Designing a minibinder against a cupin family protein

The target is a quercetin dioxygenase-like cupin family protein from Alphaproteobacteria, and the sequence used may be just one domain of it. Its binding site combines beta strands and loops, with aromatic, acidic and methionine side chains. All structures and changes in binding described here are computational predictions, unconfirmed by measurement.

Target sequence: MTERRRVDPIAAAAGLAEMEFRELASFNEGGVGVFWSEAGGPSPWEMHPACEEMLQVLEGEIEVEILPEDGGPGEKTVVSEGEFIVIPRRCWHRQRLLKRTKELYLTPGSSEHSMEEDPRG

Starting binder, 76 residues: QEEEEEEEVRQLIEKIREALDEVLAAKGRYSRALVRGFYYRFFPLLVELLATDDSDRREEIKKQFEALKKEWNEAQ

Co-folded model of the target and the binder:
């Protein structure tokens, strides 16, 4: 029980199938989890109305696209191995894995999703 | 023959969209990781199917979708 506060996310990713997500811990109203995949994407659009999200690249490299809430062009940021990015609440975002990547994420409890090219409408 | 294939592709597109809607509708009933994982796995099938006109790739996507749908049904 008490030992579950300390987690090795790379070890926890061991044995996952590609794009299998595993939640490692609850955190506030959301959770901390991990997944891995080969290069690919973009992912679907997601937006978290109440809280920020953090993505950390444990291994590999990703590109994160964030759409400003007020409109305008999206911003693309490369997040390299060992780095993390904080995604603002209420901003639609998606990611592309530039190579085989293991990712740790801290995600809010609520989310919105979109299959549209421009999720802002 | 070509018209029949295009109709089958349109039907497959609709089935994949329905699966994506079903996965999102499962939020709250199943773990966040399970729902997100299946959503992330179904979505690329739709994107690729909309982008290709290659019959072999269309057939491969169909097989992948059917396997993934079975996996989703069993995970619930």

The helical binder meets the site mainly through helix 2, with further contacts from helix 1 and the loop between them. Each mutant is made from, and compared with, the best design so far, called the parent.

1. Does p.Leu20Trp + p.Lys27Thr + p.Ala33Leu improve binding over the parent? Result: No, predicted binding declines sharply. In the parent, Leu20 in helix 1 rests on target Met115, Lys27 in the loop reaches target Ser111 and His113, and Ala33 in helix 2 sits against target Phe21 and Arg22. The mutant cannot be placed reliably, so crowding by the larger side chains is only a guess.

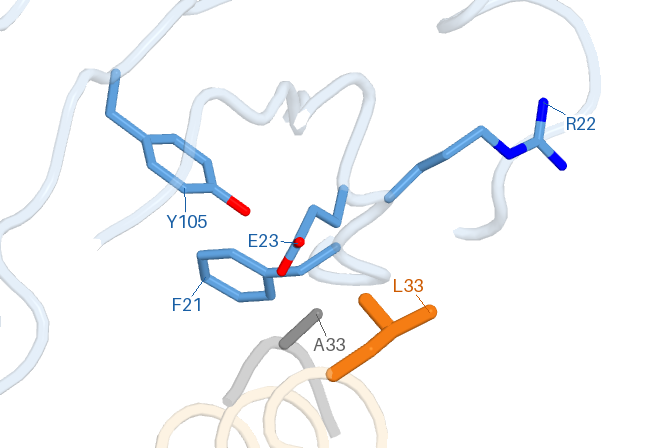
Binder p.Ala33Leu near target Phe21, Arg22, Glu23 and Tyr105, with the old side chain gray, the new one orange and target residues blue. The close-ups each come from a single predicted structure, whose polar contacts are dashed; only those that persist from model to model count as bonds in the text.

2. Does p.Leu20Ile + p.Arg36Lys + p.Phe43Ile disrupt association with the target? Result: Yes, modelled association is severely disrupted. Arg36 in helix 2 forms salt bridges with target Glu46 and Glu53 and hydrogen-bonds to target Thr107, whereas lysine keeps only the packing on target Phe21. Ile20 merely grazes target Met115, and Ile43 in helix 2 loses target Ser43. The lost charge pairing is a plausible cause, but is not tested alone.

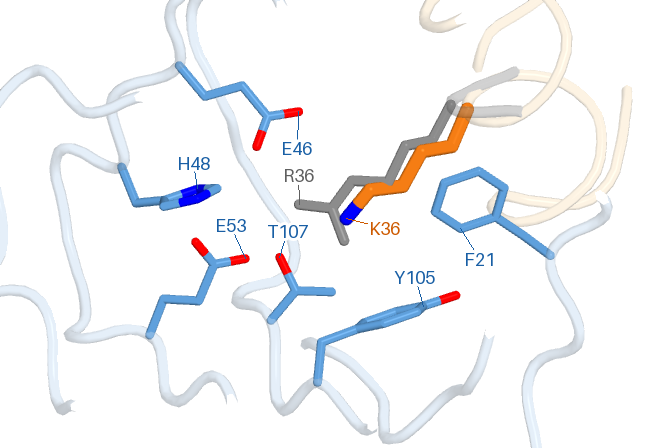
Binder p.Arg36Lys near target Phe21, Glu46, Glu53 and Thr107.

3. Does p.Tyr40Trp make the association less stable? Result: No, it is predicted to become more stable. Tyr40 in helix 2 lies among target Met19, Phe21, Ser43 and Pro44 and hydrogen-bonds to target Glu46. Tryptophan gives up Glu46 but keeps the others and reaches target Phe35 and Gln95, suggesting that filling this pocket matters more than the hydrogen bond. This mutant becomes the parent.

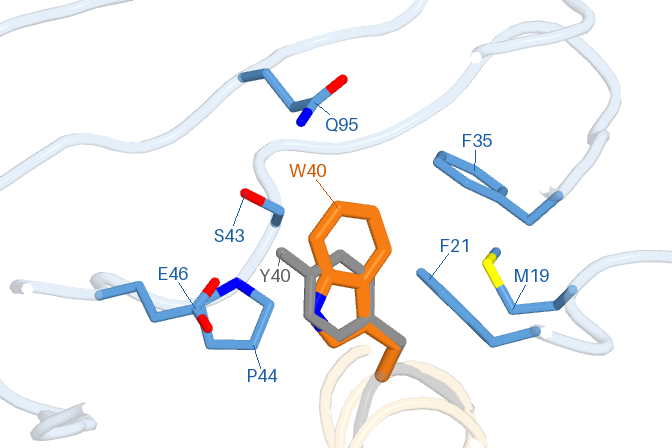
Binder p.Tyr40Trp among target Met19, Phe21, Phe35, Pro44, Glu46 and Gln95.

4. Does p.Arg36Val + p.Tyr39Gln + p.Phe43Ile improve binding? Result: No, computed binding falls steeply. No dependable complex emerges. Valine cannot make Arg36's salt bridges, and helix 2 also loses the rings of Tyr39, which covers target Pro44 and His113, and Phe43, which covers target Ser43, Pro44 and Met115. Any of these losses could contribute.

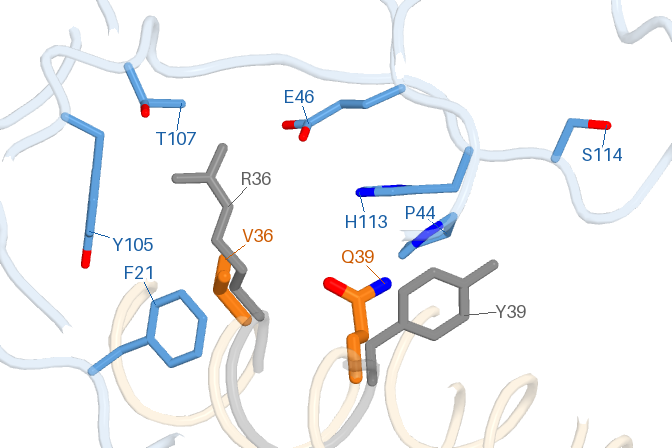
Binder p.Arg36Val + p.Tyr39Gln near target Phe21, Pro44, Glu46 and His113.

5. Does p.Leu24Ile + p.Arg32Gln + p.Leu46Ile disrupt association? Result: Yes, association is predicted to weaken. Arg32 in helix 2 pairs with target Glu23 and hydrogen-bonds to the backbone of target Gly30; neutral glutamine turns instead to target Thr107 and Pro108. Ile24 in helix 1 still meets target His113, while Ile46 in helix 2 loses a faint contact with target Met115.

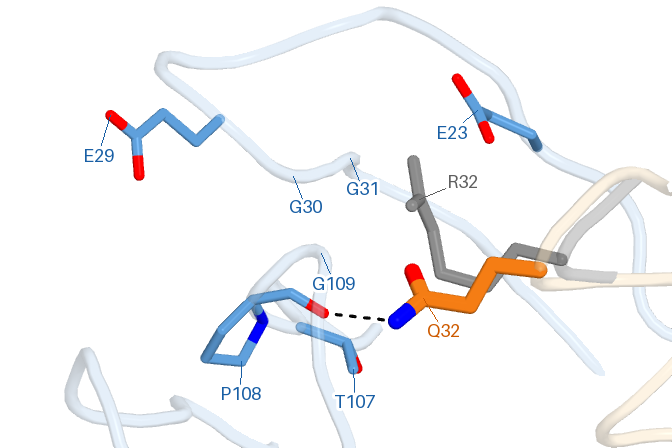
Binder p.Arg32Gln near target Glu23, Gly30, Thr107 and Pro108.

6. Does p.Arg32Glu make the association less stable? Result: Yes, it is much less stable in the model. The links to target Glu23 and Gly30 vanish, and glutamate only brushes target Ser111. Putting a negative charge near Glu23 probably adds repulsion to the loss of the salt bridge.

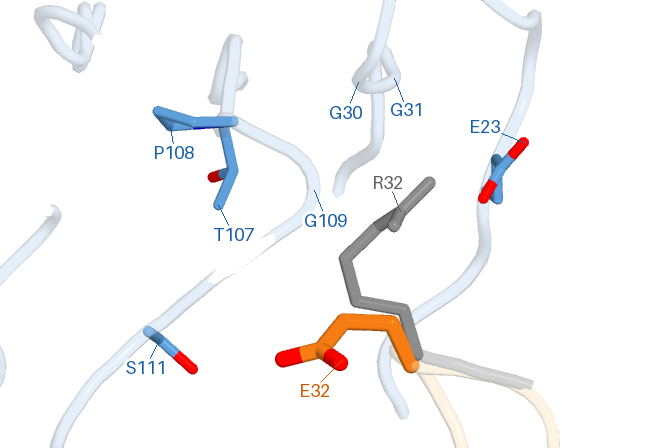
Binder p.Arg32Glu near target Glu23, Gly30 and Ser111.

7. Does p.Leu20Met + p.Asp21Glu + p.Phe65Tyr improve binding? Result: Yes, predicted binding improves. In helix 1, Met20 keeps the contact with target Met115, and the longer Glu21 settles against that methionine, which aspartate hardly reached. Binder Arg17 gains a salt bridge to target Glu116, while position 65 in helix 3 has no lasting target contact before or after. A closer fit of helix 1 may explain the gain, though no single substitution can be credited. All three pass into the new parent.

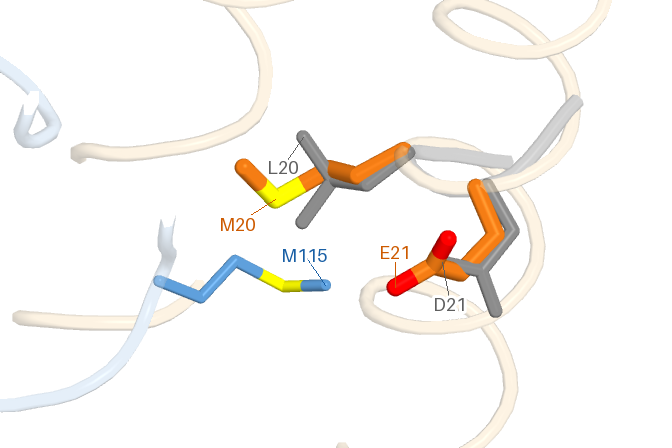
Binder p.Leu20Met + p.Asp21Glu beside target Met115.

8. Does p.Leu24Thr + p.Arg32Val + p.Gly37Gln disrupt association? Result: Yes, modelled association suffers. The smaller Thr24 scarcely reaches target His113, and Val32 trades target Glu23 and Gly30 for Gly109. Gln37 in helix 2 adds packing on target Glu20 and Phe21, but binder Ala33 loses that phenylalanine. The new contacts, including a salt bridge from binder Lys27 to target Glu112, apparently fail to compensate.

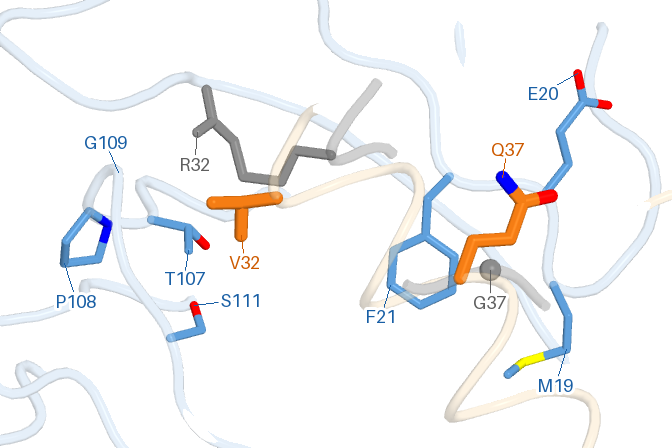
Binder p.Arg32Val + p.Gly37Gln near target Glu20, Phe21 and Gly109.

9. Does p.Arg17Phe + p.Ala33Val + p.Tyr39Trp make the association less stable? Result: Yes, predicted stability drops greatly. The model finds no trustworthy binding arrangement. Phenylalanine cannot pair with target Glu116, valine adds bulk against target Phe21 and Arg22, and tryptophan enlarges the ring over target Pro44 and His113. Their effects cannot be separated.

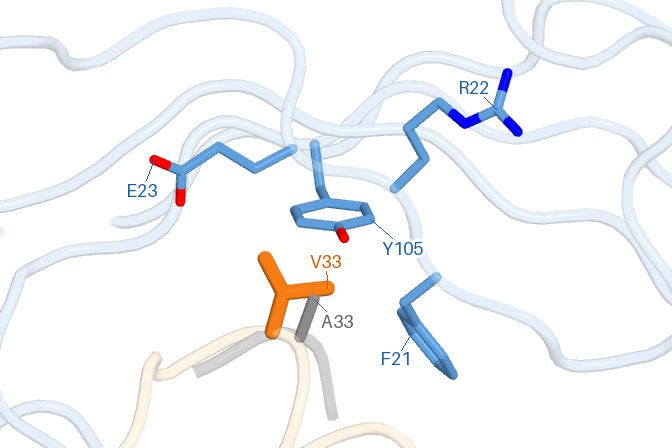
Binder p.Ala33Val near target Phe21, Arg22, Glu23 and Tyr105.

10. Does p.Arg36Tyr + p.Gly37Ala + p.Phe43Ser improve binding? Result: No, expected binding is far poorer. The mutant's position on the target is uncertain. It lacks both the charge facing target Glu46 and Glu53 and the ring over target Pro44 and Met115, and it adds a methyl group near target Met19 and Phe21.

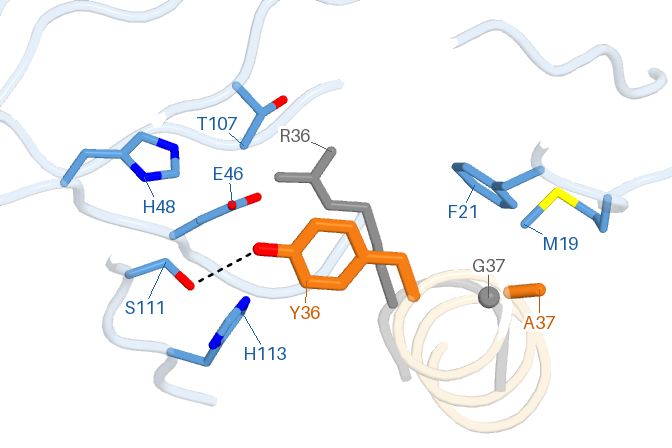
Binder p.Arg36Tyr + p.Gly37Ala near target Met19, Phe21, Glu46 and Thr107.

11. Does p.Arg32Asn disrupt association? Result: Yes, computed association is weaker. Asparagine makes no lasting target contact, and binder Arg36 stops packing against target Thr107. A short, neutral side chain seems unable to span target Glu23 and Gly30 as arginine does.

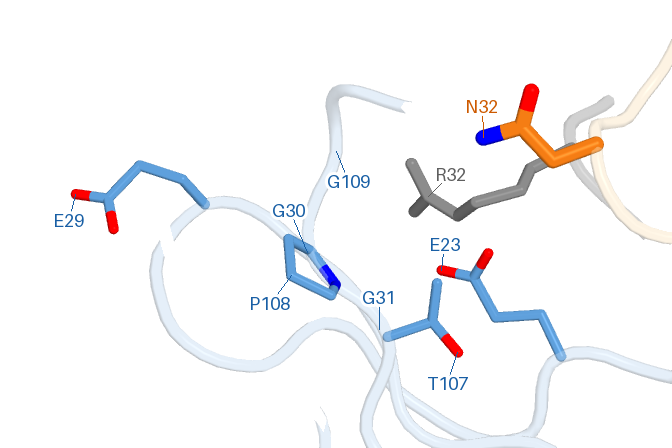
Binder p.Arg32Asn near target Glu23, Gly30 and Thr107.

12. Does p.Lys27Arg make the association less stable? Result: No, predicted stability is about the same. Both long, basic side chains reach from the binder's loop to hydrogen-bond with the backbone of target Ser111, which likely makes them interchangeable. The parent keeps lysine.

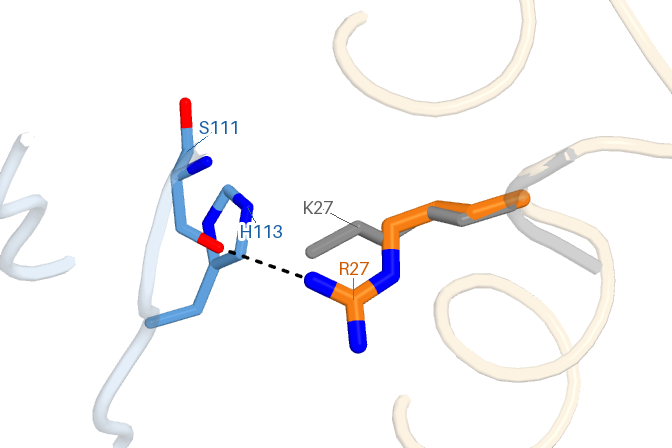
Binder p.Lys27Arg near target Ser111 and His113.

13. Does p.Arg17Lys improve binding? Result: No, modelled binding is on a par. Lysine loses the salt bridge to target Glu116 and only skims target Met115, where arginine lay closely. These helix 1 contacts therefore appear to contribute little. The parent keeps arginine.

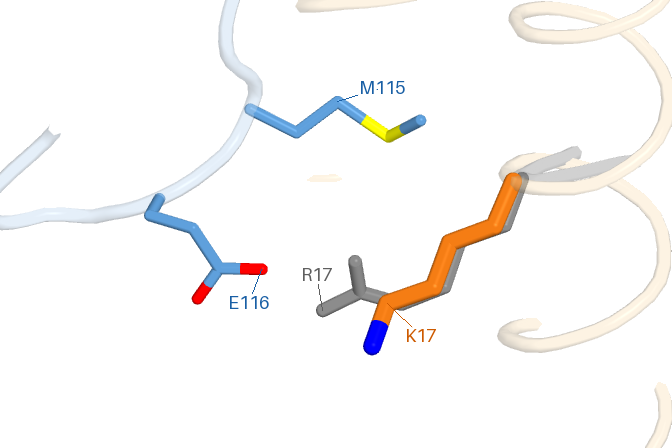
Binder p.Arg17Lys near target Met115 and Glu116.

14. Does p.Gly37Lys disrupt association? Result: Yes, association is predicted to loosen. Like glycine, lysine makes only glancing contact with target Met19 and Phe21. However, binder Ala33 loses target Arg22 and binder Arg36 loses its packing on target Thr107, so the added side chain may nudge helix 2 out of place.

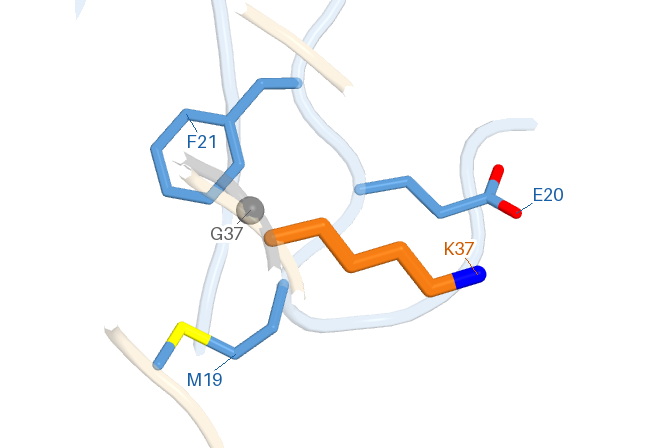
Binder p.Gly37Lys near target Met19, Glu20 and Phe21.

15. Does p.Ala33Asn make the association less stable? Result: Yes, computed stability decreases. Asparagine still sits against target Phe21 and Arg22, but binder Arg32 shifts from target Gly30 to Pro108, and binder Arg36 loses its salt bridge to target Glu53. Extra bulk here seems to unsettle the neighbouring arginines.

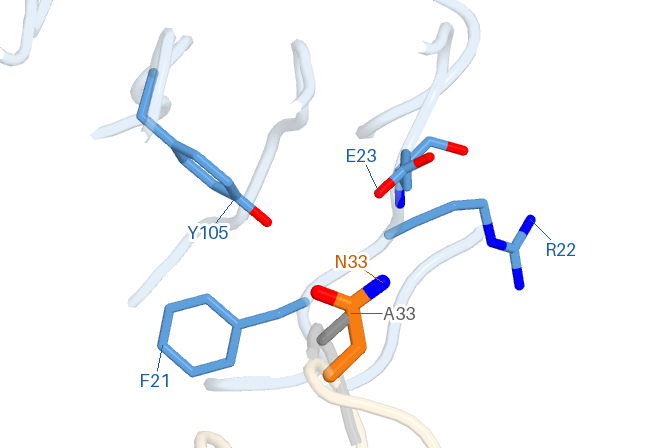
Binder p.Ala33Asn near target Phe21, Arg22, Glu23 and Tyr105.

16. Does p.Leu24Glu + p.Arg36Tyr + p.Leu46Tyr improve binding? Result: No, predicted binding declines. Glu24 adds hydrogen bonds to target His113, Tyr36 adds one to target Ser111, and Tyr46 leans on target Met115. These apparently do not repay the loss of Arg36's salt bridges, together with binder Arg17's link to target Glu116 and binder Glu21's to target Met115.

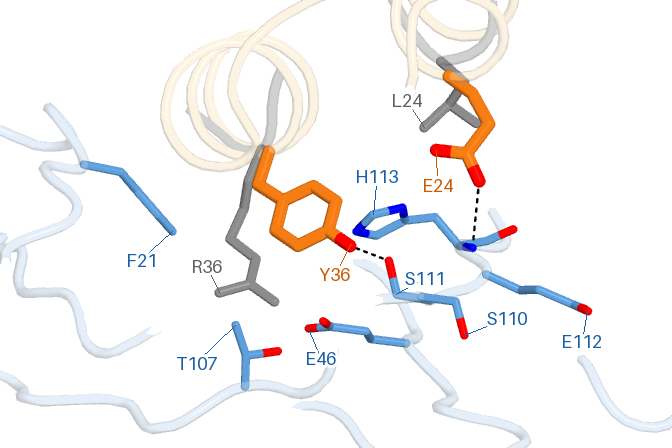
Binder p.Arg36Tyr + p.Leu24Glu near target Phe21, Glu46, Ser111 and His113.

17. Does p.Ala33His disrupt association? Result: Yes, the model predicts severe disruption. Histidine keeps target Phe21, loses target Arg22 and gains hydrogen bonds to target Glu23 and Tyr105. The contacts alone do not explain so large a drop, though the ring may be too big for a space that suits alanine.

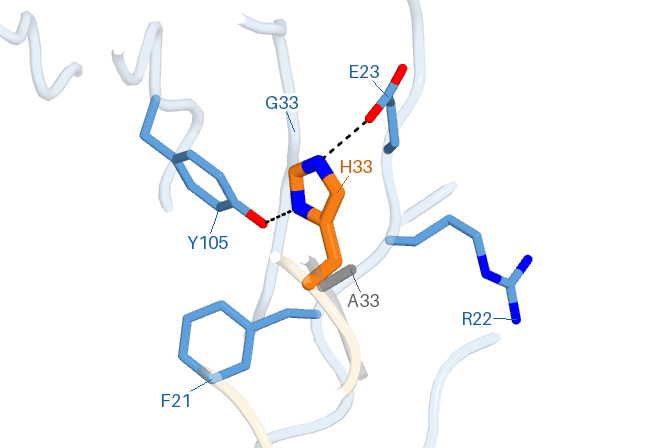
Binder p.Ala33His near target Phe21, Arg22, Glu23 and Tyr105.

18. Does p.Ala33Leu + p.Arg41Asn + p.Phe43Leu make the association less stable? Result: Yes, it is expected to be far less stable. No convincing complex is obtained. Along helix 2, position 33 grows again, Arg41 is shortened where it lay against target Met19, and the Phe43 ring is removed. Crowding at 33 would fit the single substitutions there, but the other changes may share the blame.

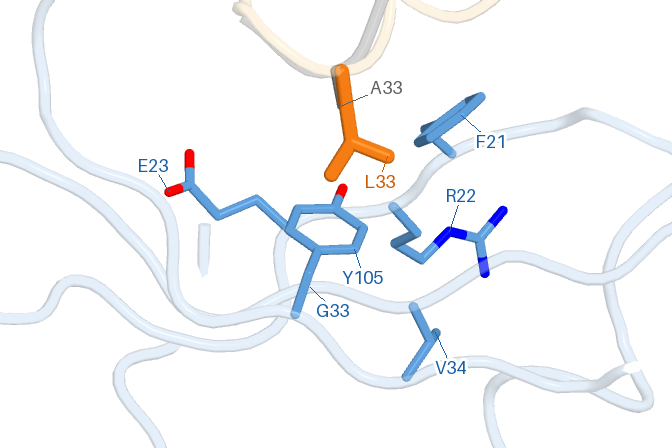
Binder p.Ala33Leu, overlaid on the parent's pose, near target Phe21, Arg22, Glu23 and Tyr105.

19. Does p.Arg32Lys improve binding? Result: No, computed binding declines. Lysine keeps the charge yet leaves target Glu23 and Gly30 for Thr107 and Pro108. Binder Arg36 loses its hold on that threonine, and binder Ala33 loses target Arg22. Arginine's reach and its broad, hydrogen-bonding guanidinium group appear to matter as well as its charge.

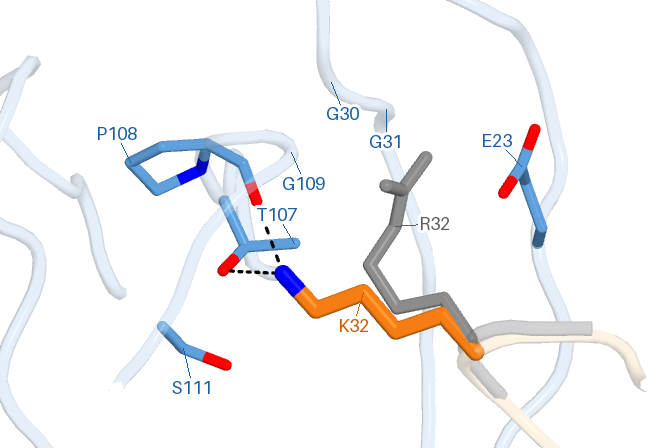
Binder p.Arg32Lys near target Glu23, Gly30, Thr107 and Pro108.

The best design overall is mutant 7, which carries p.Leu20Met + p.Asp21Glu + p.Tyr40Trp + p.Phe65Tyr. Its interface is modelled with confidence, and it is predicted to bind better than the starting design.

Final sequence: QEEEEEEEVRQLIEKIREAMEEVLAAKGRYSRALVRGFYWRFFPLLVELLATDDSDRREEIKKQYEALKKEWNEAQ

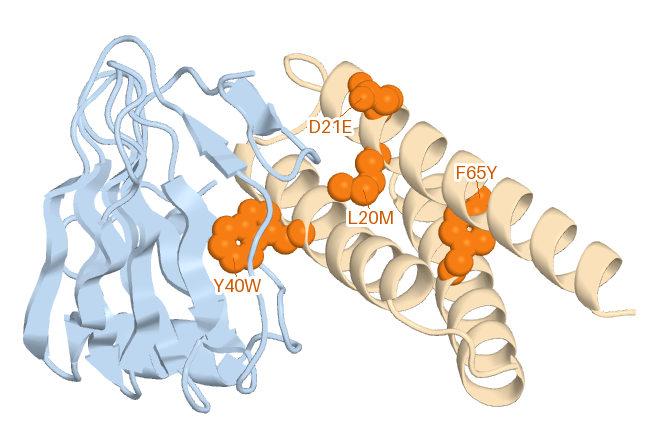
The whole final complex, with the target pale blue, the binder pale orange and the side chains that differ from the start as orange spheres.

Against this target, the predictions favor a closely seated helix 2. It needs arginine at binder position 32 for target Glu23 and Gly30, and tryptophan at 40 for the pocket around target Phe21, Phe35 and Pro44. Arginine at 36, facing target Glu46 and Glu53, and the rings of binder Tyr39 and Phe43 also look worth keeping, although they are only ever changed alongside other positions. In helix 1, the favored design sets Met20 and Glu21 against target Met115 and Leu24 against target His113, while binder positions 17 and 27 accept either lysine or arginine.

The predictions argue against enlarging binder Ala33 or Gly37, and against any tested replacement of Arg32, especially an acidic one. New hydrogen bonds appear to be a poor trade for close fit and the salt bridges of helix 2.